# Tuning a nanobody against RNA polymerase subunit H

The target, DNA-directed RNA polymerase subunit H: MRWKWLPYHEKLSMAQAKRELKALNIDIEELPLIKISDAVLIDMEERGVRIKVGDIIKISRNSKVAGEGYEYYRRVVL

The starting nanobody: QVQLQESGGGLVQPGGSLRLSCTASESPTNSRSMGWYRQISGKERELVARIKSSTDRTDYSDSVKGRFTITRDNTKNTVYLQMNSLKRGDTAVYYCNALMRPSSDLVSIWGQGTQVTVSS

The site combined a helix-and-loop region of the target, including A23, L24, N25, I26 and E30, with a strand running from G67 to R74. The nanobody's CDR3 lay along that strand, with further contacts from CDR1, CDR2 and the framework. Residues are numbered sequentially along each chain, without an antibody numbering scheme.

Every structure and binding outcome here was computed, and none was measured. Mutations always refer to the binder, and each trial was made on the running best and compared with it.

## 1. R50K + N97D + V107S + I109P

R50 hydrogen-bonded to the backbone of the target's A23, and N97 grazed L24. V107 rested on the target's Y70 and Y72, and I109 on Y70. With these four mutations, the modelled complex seemed far more loosely bound.

No reliable pose emerged. Serine offers the tyrosines little nonpolar surface, and proline can disrupt a strand, but neither mutation was tested alone.

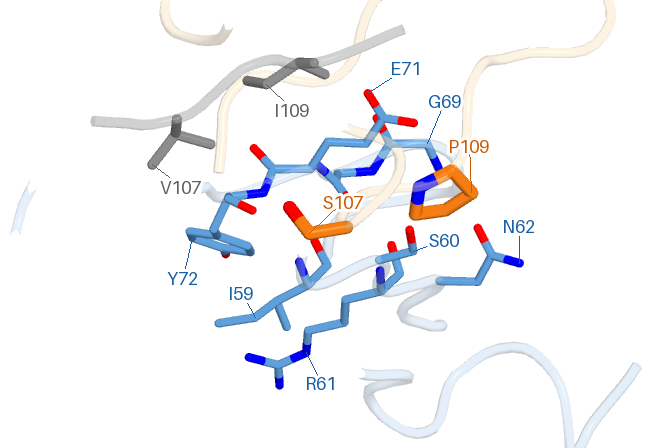
V107S and I109P near the target's Y70 and Y72, overlaid on the earlier pose, with old side chains gray, new ones orange and target residues blue. Here and below, any dashes link polar atoms that lie close in one sampled model; a bond that most other predictions lack is treated as absent in the text.

## 2. D105G + S108D

D105 formed a salt bridge with the target's R74 and leaned on Y72. S108 lay against the target's E71, joined to it by a backbone hydrogen bond. The predicted call was much worse.

The binder could not be placed with confidence. Glycine cannot form the salt bridge, and aspartate at 108 would bring a negative charge near E71, so either could have hurt.

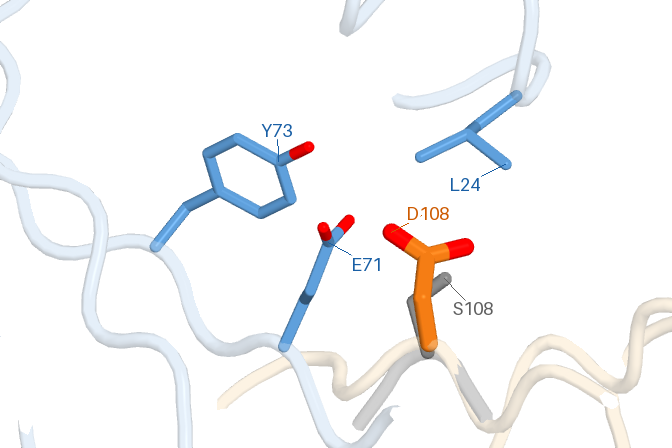
S108D overlaid on the earlier pose, with the target's L24, E71 and Y73.

## 3. D105N

Here the aspartate touching the target's Y72 and R74 became its neutral counterpart. In this variant, the binder's predicted hold was weaker.

N105 kept a hydrogen bond to R74 but lost the salt bridge and the Y72 contact, while the binder's W110 came away from L24. Since the two side chains are similar in shape, the charge probably mattered.

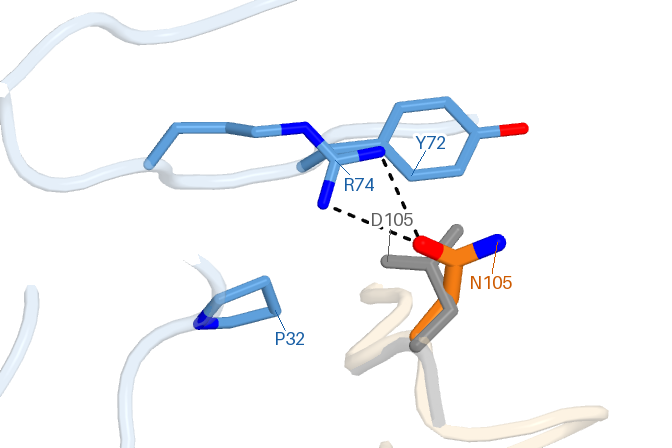
D105N with the target's P32, Y72 and R74.

## 4. M34I + S108A

M34, in CDR1, had no steady target contact, while S108 sat against the target's E71. According to the structural model, the pair increased binding, and it became the running best.

A108 kept the backbone bond to E71 and now packed against L24, although the binder's L106 lost touch with P32. A methyl group plausibly suits a neighboring leucine better than a hydroxyl does. I34 made no steady contact, but an indirect contribution remains possible.

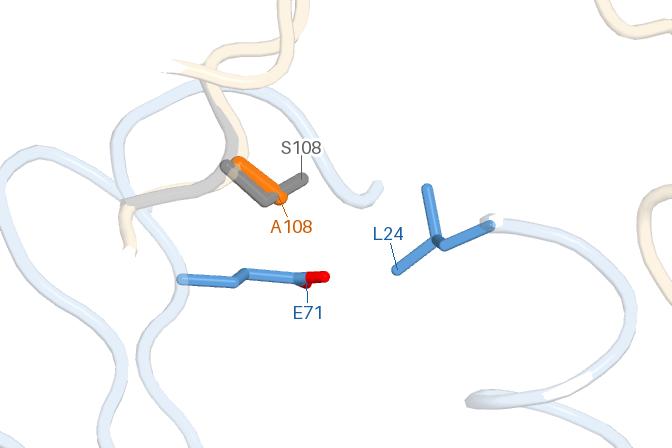
S108A with the target's L24 and E71.

## 5. S104D + L106G

S104 only brushed the target's P32, and L106 rested on I26. Given these mutations, predicted binding dropped sharply.

The model offered no trustworthy pose. Glycine removes a hydrophobic contact and makes the loop more flexible, a likely cost, though the new charge at 104 may also have contributed.

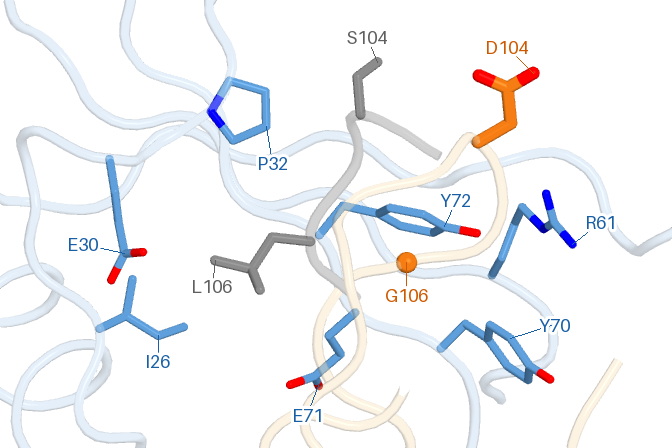
L106G and S104D overlaid on the earlier pose, near the target's I26, E30 and P32.

## 6. L106I

The leucine resting on the target's I26 was exchanged for its isomer. With L106I, the modelled complex seemed more tightly bound, and the mutation was carried forward.

I106 touched both I26 and E30, while the binder's D105 lost its Y72 contact. Branching closer to the backbone apparently fitted this surface better, with no change in size.

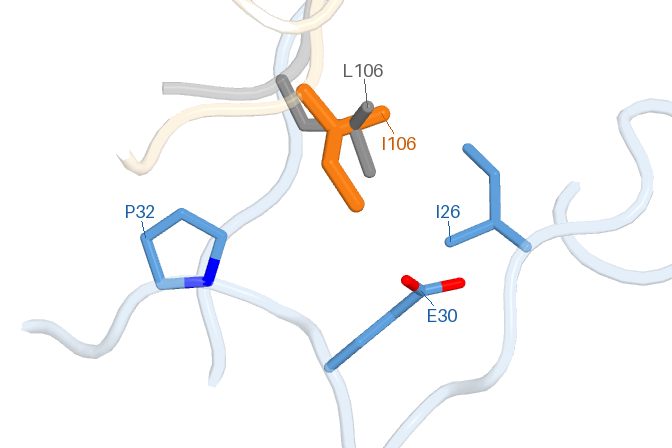
L106I with the target's I26, E30 and P32.

## 7. P28I + S31F

Neither of these CDR1 residues was in steady contact with the target. The computed call on the pair was worse.

The new side chains made no steady contact either. Elsewhere, the binder's Y37 gained a contact with L24, and D105 one with P32, so the contacts do not explain the decline.

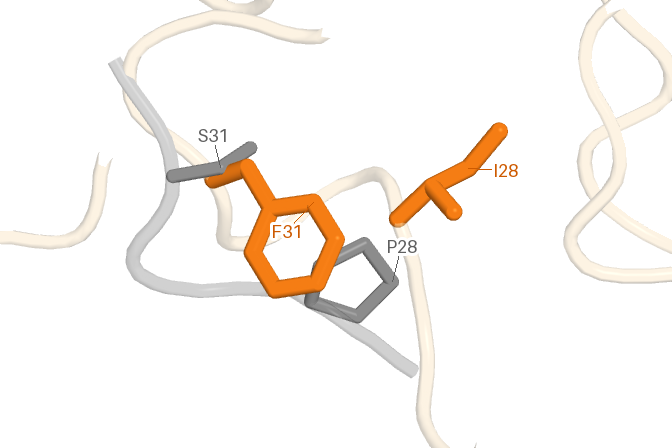
P28I and S31F, with no target residue close enough to draw.

## 8. S54A

S54, in CDR2, had no lasting contact with the target. In the S54A variant, the predicted hold was about the same, and the running best stayed in place.

A54 also stayed clear of the target, which probably left its missing hydroxyl with little effect. The binder's Y37 again touched L24.

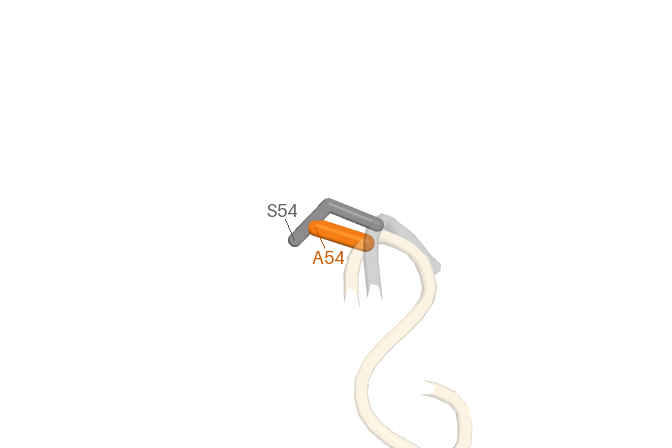
S54A, with no target residue near enough to show.

## 9. S53I + P102F + S104G + V107I

S53 and P102 had no steady target contacts, S104 grazed the target's P32, and V107 lay on Y70 and Y72. According to the model, the combination increased binding, and all four mutations joined the running best.

I107 kept both tyrosine contacts, and the binder's D105 regained Y72. G104 still only skimmed P32, while I53 and F102 made no steady contact. Isoleucine's extra carbon may have covered the aromatic rings better, but a change in loop shape could also account for the gain.

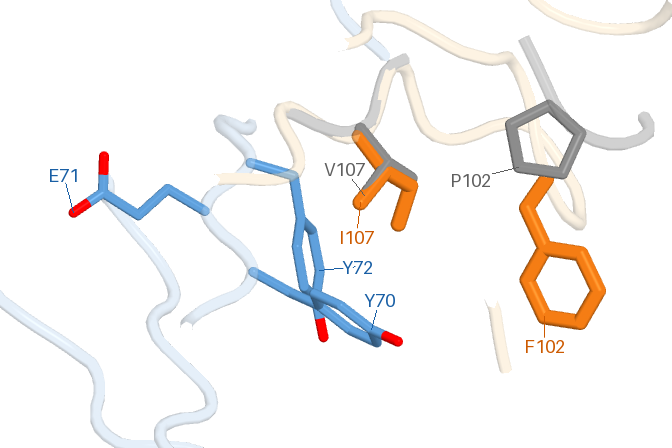
V107I and P102F with the target's Y70, E71 and Y72.

## 10. R32Y

R32, in CDR1, formed a salt bridge with the target's E30 and a hydrogen bond to the backbone of N25. Given R32Y, computed binding fell steeply.

Y32 made no steady contact, and the binder's R101 and I106 also lost their contacts with E30. The arginine seems to have anchored this side of the interface in a way that a neutral ring could not.

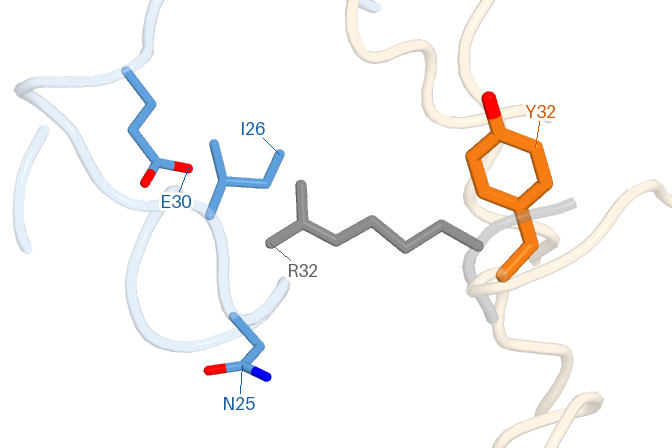
R32Y with the target's N25, I26 and E30.

## 11. R32E + L99V + D105N + I107V

R32 held the target's N25 and E30, and L99 rested on I26. D105 engaged Y72 and R74, and I107 covered Y70 and Y72. With all four replaced, the predicted complex seemed much more loosely bound.

E32 had no steady partner, and N105 retained only a hydrogen bond to R74. V99 touched L24 and I26, and V107 kept both tyrosines. The binder's Y37 reached L24 and its R45 reached G67, but two lost salt bridges probably outweighed these additions.

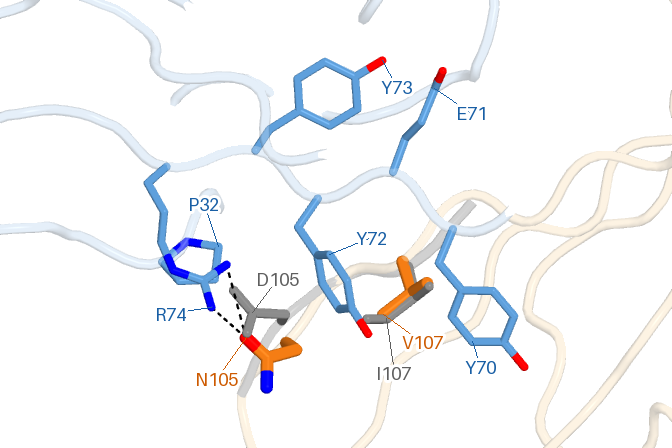
I107V and D105N with the target's Y70, Y72 and R74.

## 12. A108H + I109V

A108 nestled against the target's L24 and E71, keeping its backbone bond to E71, and I109 lay on Y70. The predicted verdict was far worse.

No dependable pose was found. Histidine may have been too bulky for the space that alanine occupied, although trimming residue 109 could share the blame.

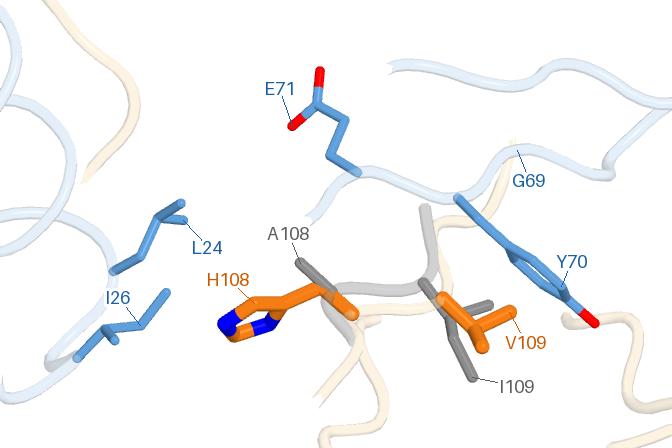
A108H and I109V with the target's L24, Y70 and E71.

## 13. L99V + I107V

L99 touched the target's I26, and I107 spanned Y70 and Y72. In the variant with both shortened to valine, the modelled hold was weaker.

V99 touched L24 as well as I26, and the binder's Y37 also met L24, but V107 lost Y72. Reduced coverage of the tyrosines is a plausible cause, though valine had reached both in other designs and neither mutation was isolated.

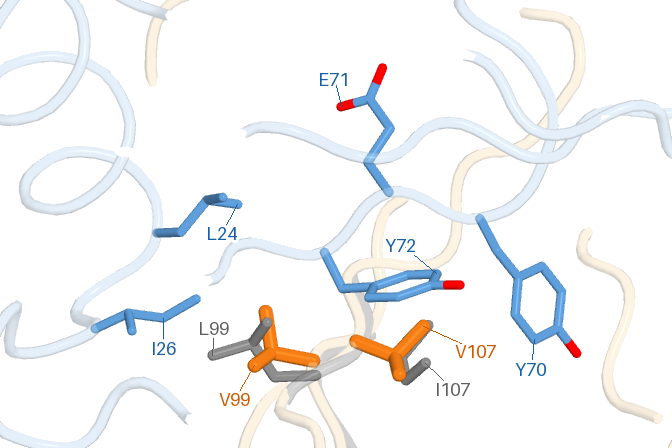
I107V and L99V with the target's L24, I26, Y70 and Y72.

## 14. L99I + A108K

L99 lay against the target's I26, and A108 against L24 and E71. According to the structural model, these mutations greatly decreased binding.

The pose was too uncertain to read contacts from. Lysine might seem a natural partner for E71, but its long side chain may not have fitted beside L24. The effect of L99I could not be separated out.

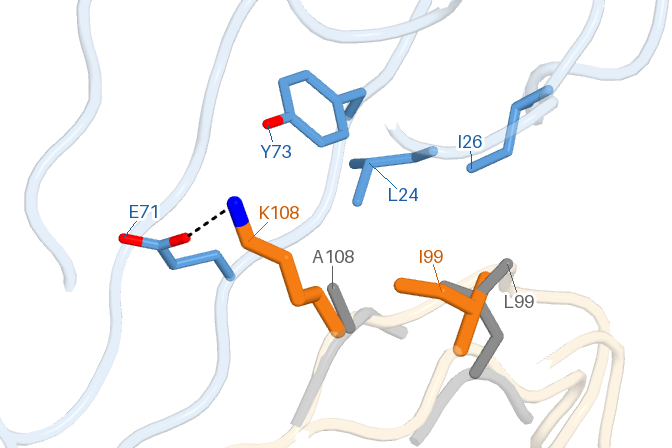
A108K and L99I with the target's L24, I26 and E71.

## 15. R32S + R50W + G104I + A108N

R32 bonded to the target's N25 and E30, and R50 to the backbone of A23. G104 skimmed P32, and A108 touched L24 and E71. Given this set, predicted binding dropped a long way.

The model settled on no convincing arrangement. Removing two arginines that bonded to the target while enlarging two small residues left several possible causes.

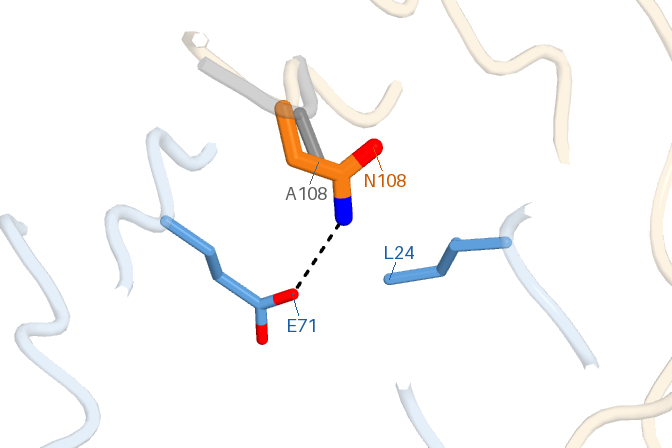
A108N with the target's L24 and E71.

## 16. R32E

This mutation reversed the charge of the arginine that held the target's E30 and N25. With R32E alone, the modelled complex seemed far more loosely bound.

E32 only grazed N25. The binder's D105 and I107 both lost Y72, although Y37 gained L24. Repulsion from E30 may have contributed, but neutral tyrosine had also fared badly, so losing arginine's bonds is the likelier common cause.

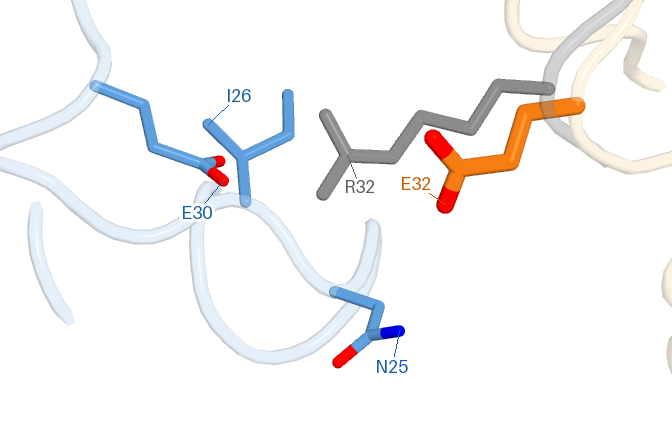
R32E with the target's N25, I26 and E30.

## What this target wants

The best design came from trial 9 and carried M34I + S53I + P102F + S104G + L106I + V107I + S108A. Its interface was modelled with confidence, and its predicted binding was far better than the starting nanobody's.

The final sequence: QVQLQESGGGLVQPGGSLRLSCTASESPTNSRSIGWYRQISGKERELVARIKISTDRTDYSDSVKGRFTITRDNTKNTVYLQMNSLKRGDTAVYYCNALMRFSGDIIAIWGQGTQVTVSS

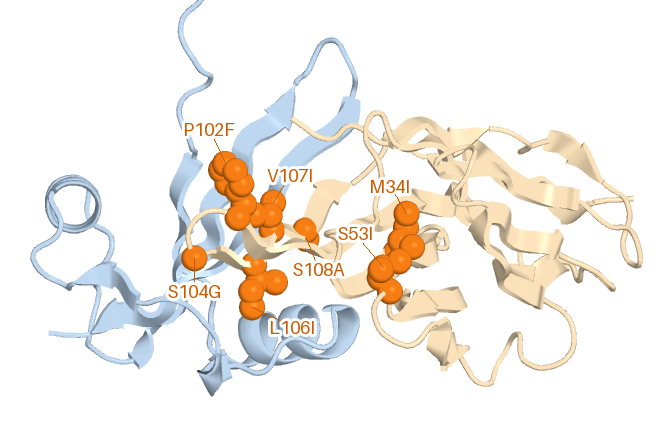
The final complex, with the target pale blue, the binder pale orange and side chains that differ from the start shown as orange spheres.

The predictions favor two charged anchors on the binder: arginine at 32 for the target's E30 and N25, and aspartate at 105 for its R74. Single mutations support both.

Between those anchors, they favor a nonpolar CDR3 surface. Isoleucine at 106 outperformed leucine against the target's I26 and E30. Less certainly, they favor leucine at 99 against I26, isoleucines at 107 and 109 on the target's tyrosines, and a small alanine at 108 beside L24, with its backbone bonded to E71. The binder's Y37, E44, R101 and W110 also contacted the target but were never varied, and R50 was changed only alongside other residues.

The predictions argue against neutralizing either anchor or reversing the charge at 32. Although tested only in combinations, larger polar or charged residues at 108, and glycine, serine or proline in place of CDR3's hydrophobic contacts, also look best avoided.